# A nanobody against an acyl-CoA thioesterase

A site made of an exposed strand beside a helical surface poses two chemical problems. The strand offers backbone hydrogen bonds that demand precise alignment, while the side chains around it mix greasy surface with charges of both signs. Here that site belongs to an acyl-CoA thioesterase from Actinomycetota, and the binder is a nanobody. All structures and binding effects described are computed predictions, not laboratory observations.

Target sequence: MADRYRHSLRIRYGECDMQGIVFNANYLAYVDDAVDTWVRECLGHFEDYGFDFMLKKATFEWQGPATFGDTLDLDLAVDRWGSSSFDVGIEGTAAGRPLFTATIVYVSVVLKKNTPTPVPASVREALSH

Starting nanobody: QVQLVESGGGLVQTGDSLRLSCAASGRDISGAAMGWFRQAPGKERELVAAIEEDGGDTYYADFAKGRFTISRDNAKNMLYLRMSSLKPEDTAVYYCAAIYIDEEGSPGRIEVYWGQGTQVTVSS

The two are predicted to dock like this:
Amino acid sequence: MADRYRHSLRIRYGECDMQGIVFNANYLAYVDDAVDTWVRECLGHFEDYGFDFMLKKATFEWQGPATFGDTLDLDLAVDRWGSSSFDVGIEGTAAGRPLFTATIVYVSVVLKKNTPTPVPASVREALSH
Amino acid sequence: QVQLVESGGGLVQTGDSLRLSCAASGRDISGAAMGWFRQAPGKERELVAAIEEDGGDTYYADFAKGRFTISRDNAKNMLYLRMSSLKPEDTAVYYCAAIYIDEEGSPGRIEVYWGQGTQVTVSS
């Protein structure tokens, strides 16, 4: 089993009915922030080397309800490497209970130009440990 | 798959208004909830506003209430954000997102697609 990066936070918003959209938007933000934190811990300020990562798609599969105030534990790893893209898999648990799984597709791009570029070997090495 | 392209950003002065547009292609957005997010340098991406599939219900972050208006035109496959009374704190890259929710079961499946973003810069 590959080790996963652990990121933990408090759930800041409860369930609500419009509200499903707002609720899901908050989890999008949680997951994106967790990945950004992980990548910067591994690679530092990678923009100095002229590349960036664009979030292209995120898929969530919900396993159960979320409760305001719970600690959300996110376990992250790269589950697929493509030529110019990679998929980060996320396992979300609240108080030990499965909450969701997610997959985020990132595209490696030339900084500011946002044209696809091959995933740098250093990125693959750094995020595979 | 849906492609999202934001436009309408730029450099403006405090107090100005801007209208952002998000053009969708490859898939109909009439089945998707839509949202605007923003990310300032060194900050988390945060929800600005969201709108349900049919345009009935909307949601605004506290900082956006009274100043920003989200709207959609499903026939044209477009999402909009009208921003007024802009402040330097609104400086960010603004992203369009399309959220497809499969509500058949519980738990559900959600797919989110993102645009490349458009820069809004508000000078004092």

Numbering runs sequentially along each chain, not by an antibody scheme. The nanobody's CDR3 pairs with the target strand through backbone hydrogen bonds to A58, F60 and W62, and framework W114 adds one to target K56. Other framework residues cover the helical surface around target V22 and A25. Each variant swaps nanobody residues in the current lead, initially the starting design.

## P107H

With P107H in CDR3, the variant ranks far lower. Proline rests against target W62, whereas the histidine variant cannot be placed reliably on the target. Proline's rigid ring may both suit the tryptophan surface and shape the loop where strand pairing begins.

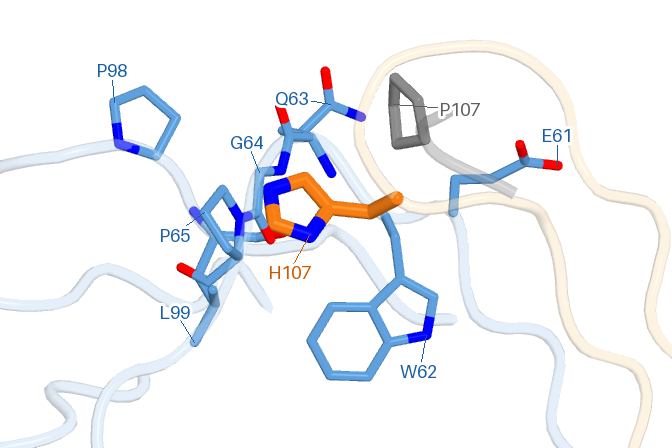
P107H, overlaid on the earlier design's pose near target E61, W62 and Q63, with the old side chain gray, the new one orange and target residues blue. In every panel, a dashed line is a polar contact in that particular model; some don't hold up in repeat predictions, and the text doesn't count them.

## E52Q

The CDR2 swap E52Q leaves predicted affinity essentially unchanged. Glutamate grazes target I21, and glutamine grazes M18 and I21, so the charge seems to matter little. Nanobody W114 loses its backbone bond to target K56 without evident cost. The swap is not kept.

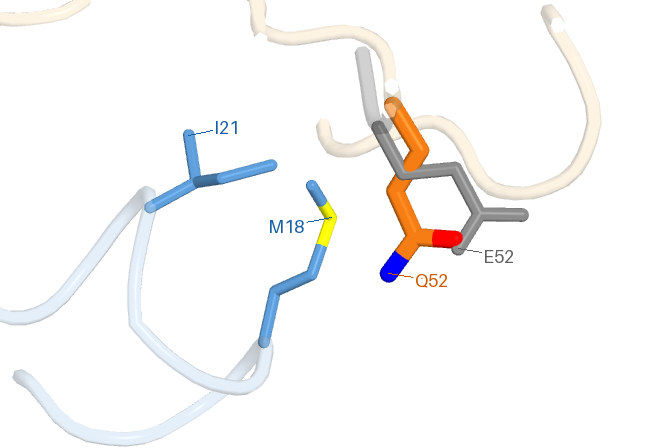
E52Q beside target M18 and I21.

## R109G

R109G, in CDR3, is expected to hurt greatly. Arginine lies across target T59 and E61 and forms a salt bridge with the latter. Glycine offers neither charge nor side-chain surface and may loosen the strand; no dependable binding arrangement emerges.

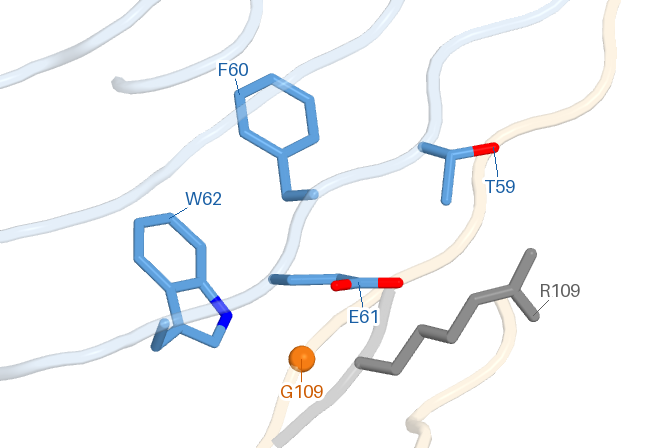
R109G with target T59, F60, E61 and W62.

## D57G

After D57G in CDR2, the design ranks about level with the current lead. Neither residue keeps a lasting contact with the target, which probably explains the indifference. The starting design remains the lead.

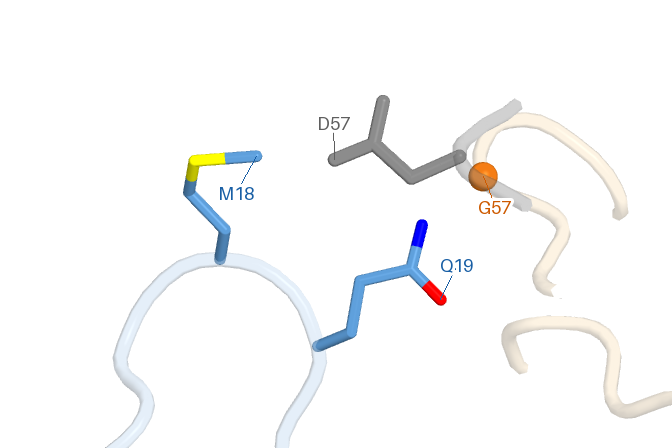
D57G near target M18 and Q19.

## A33H and V112F

Together, A33H in CDR1 and V112F in CDR3 are superior by the score. Histidine lies against target I21, as alanine does. Valine's side chain meets target L28, while phenylalanine reaches N24, L28, A58 and F60 and retains the backbone bond to A58. The ring plausibly fills more of the space between helix and strand, although this pair cannot show which swap earns the gain.

Nanobody E111 loses its contact and salt bridge with target K57, and nanobody E44 its contact with target D33. Both swaps are carried forward.

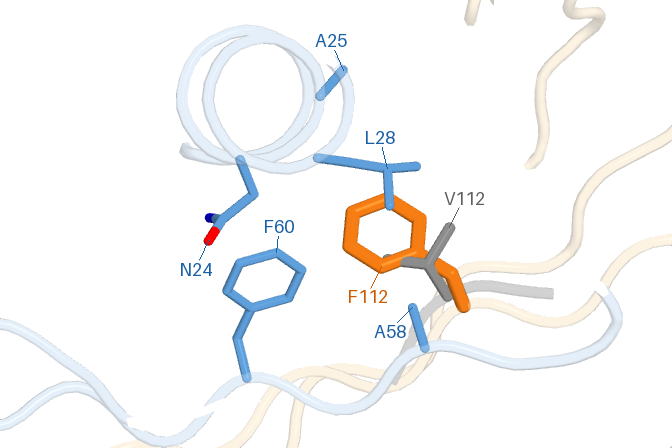
V112F among target N24, A25, L28, A58 and F60.

## R109D

Predicted affinity is much lower with R109D. Arginine contacts target T59 and pairs with E61; aspartate would set a negative charge beside that glutamate. Repulsion and the missing salt bridge are likely reasons why the model settles on no trustworthy complex.

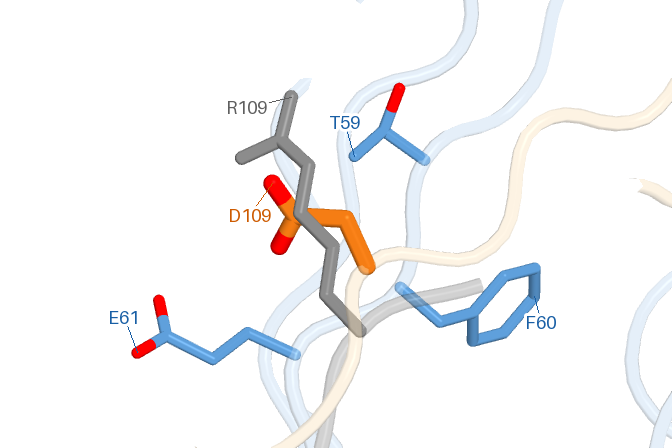
R109D with target T59, F60 and E61.

## Y113I

The CDR3 swap Y113I ranks higher and joins the current lead. Tyrosine leans on target K57 and hydrogen-bonds to it, whereas isoleucine only brushes K56 and K57. Meanwhile nanobody E111 recovers its contact and salt bridge with K57, and nanobody E52 settles against target M18. Removing the ring may free the lysine for a charged partner.

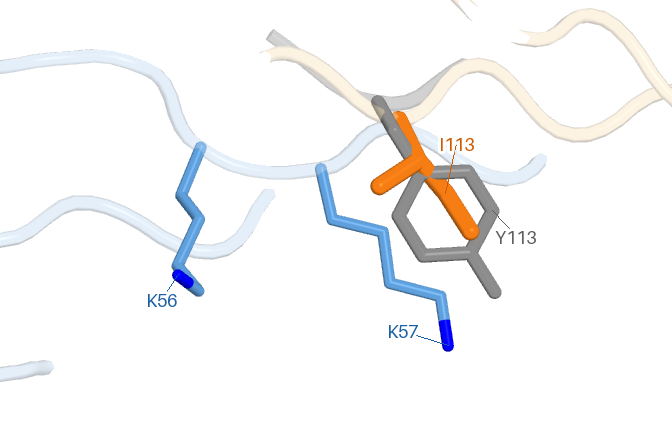
Y113I beside target K56 and K57.

## I113T

I113T is inferior by the score, so isoleucine stays. Both residues make only glancing contact with target K56 and K57, leaving the difference unexplained by contacts. Both are also beta-branched, so the preference may reflect isoleucine's larger nonpolar surface.

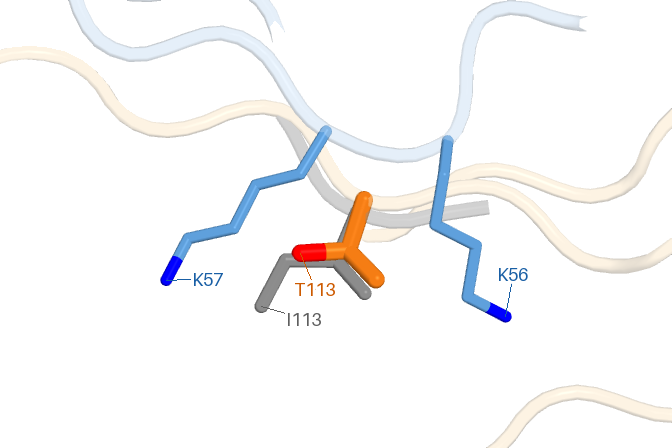
I113T beside target K56 and K57.

## I51L and G108R

Combining I51L in CDR2 with G108R in CDR3 ranks far lower. In the current lead, isoleucine skims target M18 and glycine makes a backbone bond to target W62. The variant has no reliable placement. Arginine could crowd the strand pairing or disfavor a backbone shape open to glycine, but the two swaps' effects cannot be separated.

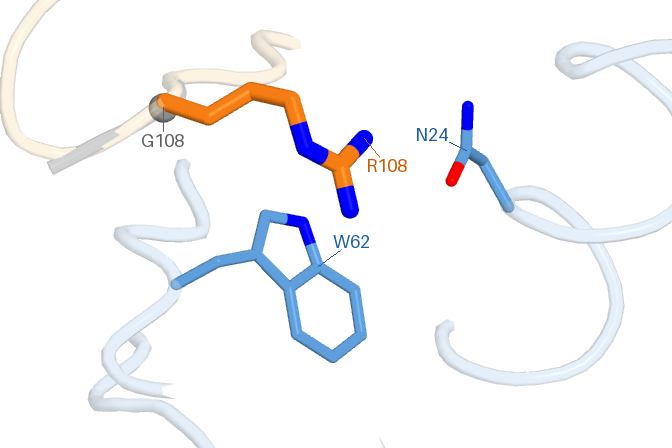
G108R near target N24 and W62.

## I51E

I51E is expected to help greatly, and the variant becomes the current lead. Glutamate, like isoleucine, only skims target M18, so direct contact does not account for the gain. The new interactions arise in CDR3, where I110 meets target I21 and E111 hydrogen-bonds to target T59. An indirect adjustment of the loops is one possible cause.

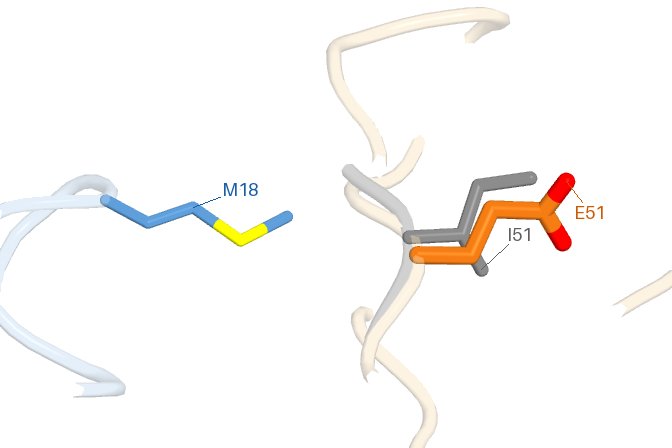
I51E near target M18.

## R109T

R109T proves far inferior by the score. Threonine still touches target E61, but lacks arginine's salt bridge and its contact with T59. In the framework, E44 loses target A29 and D33, and R45 loses its hydrogen bond to the backbone of target L55. New contacts from nanobody A50, I110 and F112 to target I21, W62 and L28, respectively, do not compensate. Glycine, aspartate and threonine all point to a need for a long, positive side chain here.

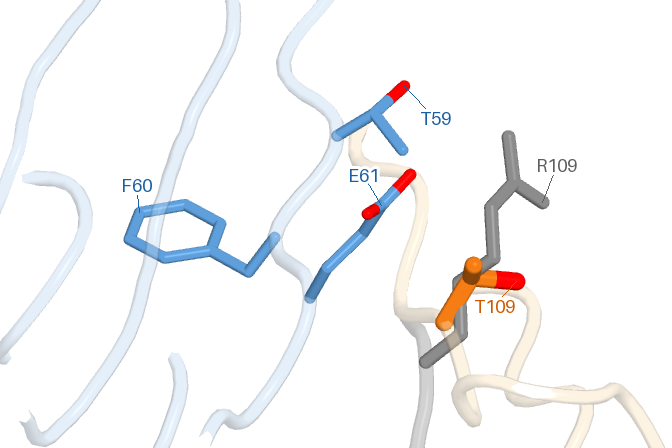
R109T with target T59, F60 and E61.

## F112I

With F112I, predicted affinity is lower. The backbone bond to target A58 survives, but phenylalanine's contact with target N24 disappears, as does the bond from nanobody E111 to target T59. The smaller, branched side chain apparently cannot reach as far as the ring. Phenylalanine is retained.

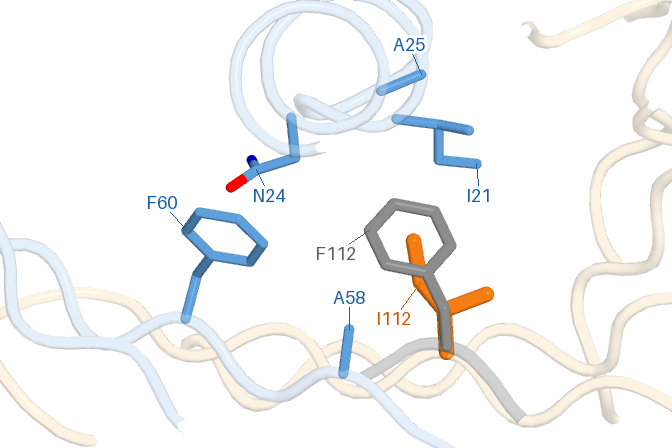
F112I among target I21, N24, A25, A58 and F60.

## I110M

The variant carrying I110M in CDR3 ranks much lower. Isoleucine contacts target I21, N24 and F60 while its backbone bonds to F60, linking helix and strand. With methionine, the binding arrangement becomes uncertain. Since both are hydrophobic, isoleucine's compact shape and strand-favoring branch are probably what count.

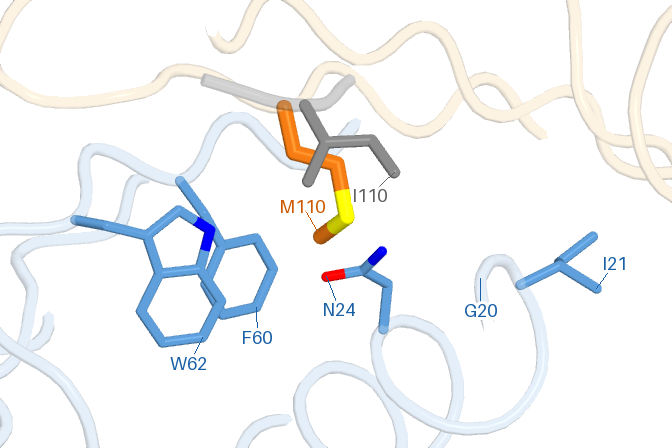
I110M among target I21, N24, F60 and W62.

## F112Y

Adding a hydroxyl through F112Y is expected to hurt severely. Tyrosine keeps phenylalanine's contact with target N24 and backbone bond to A58. It adds contacts with target L28, A58 and F60, plus hydrogen bonds to the backbone of N24 and A25. However, nanobody E44 loses target A29, and nanobody R45 loses both its contact and hydrogen bond with target L55. Burying the hydroxyl may cost more than those new bonds repay, or nudge the framework out of place.

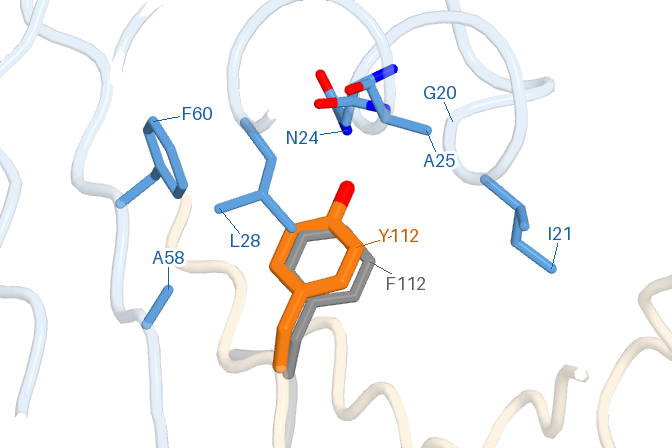
F112Y among target N24, A25, L28, A58 and F60.

## I101R

I101R, in CDR3, gives a far lower predicted affinity. Isoleucine sits against target Q19 and I21, while the arginine variant yields no convincing complex. A long, charged side chain is probably ill suited to this partly greasy patch, which offers it no obvious acidic partner.

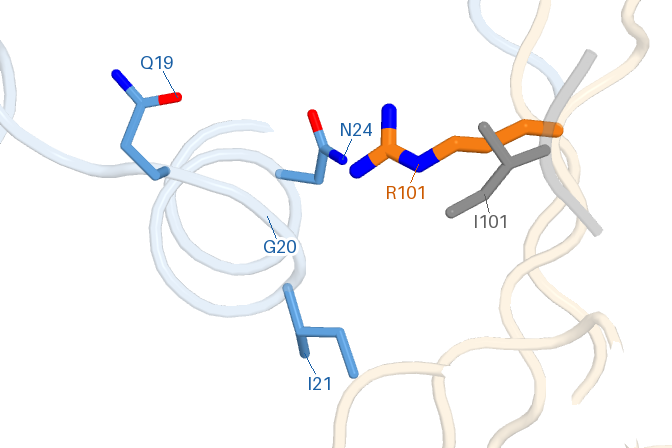
I101R near target Q19, G20, I21 and N24.

## The final design

The best design carries A33H, I51E, V112F and Y113I. It ranks far higher than the start, and its interface is predicted with confidence. Here nanobody H33 also hydrogen-bonds to target Q19.

Final nanobody: QVQLVESGGGLVQTGDSLRLSCAASGRDISGAHMGWFRQAPGKERELVAAEEEDGGDTYYADFAKGRFTISRDNAKNMLYLRMSSLKPEDTAVYYCAAIYIDEEGSPGRIEFIWGQGTQVTVSS

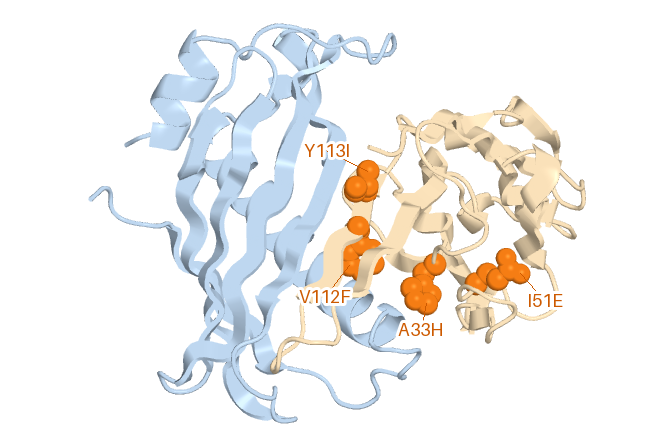
The final complex, with the target pale blue, the nanobody pale orange and side chains that differ from the start as orange spheres.

## What this target wants

The predictions favor a binder that pairs with the exposed strand, with G108, I110, F112 and W114 making backbone bonds to target W62, F60, A58 and K56. Complementary charges accompany this pairing: nanobody R109 faces target E61, and nanobody E111 faces target K57.

The favored nonpolar residues are specific in shape: proline at 107 against target W62, isoleucines at 101 and 110 around target I21, and phenylalanine at 112 by target N24. Framework F37 and L47 cover the adjoining helical surface, though neither is varied here. At the nanobody's less engaged positions, the models prefer isoleucine at 113 and glutamate at 51, and tolerate glutamine at 52 and glycine at 57.

They disfavor removing or reversing the charge at 109, histidine at 107, arginine at 101, methionine at 110, and either a smaller side chain or an added hydroxyl at 112. Glycine at 108 is prudent to keep, although its role is not isolated. Extra contacts at one residue do not ensure higher predicted affinity, so each swap is best judged across the whole interface.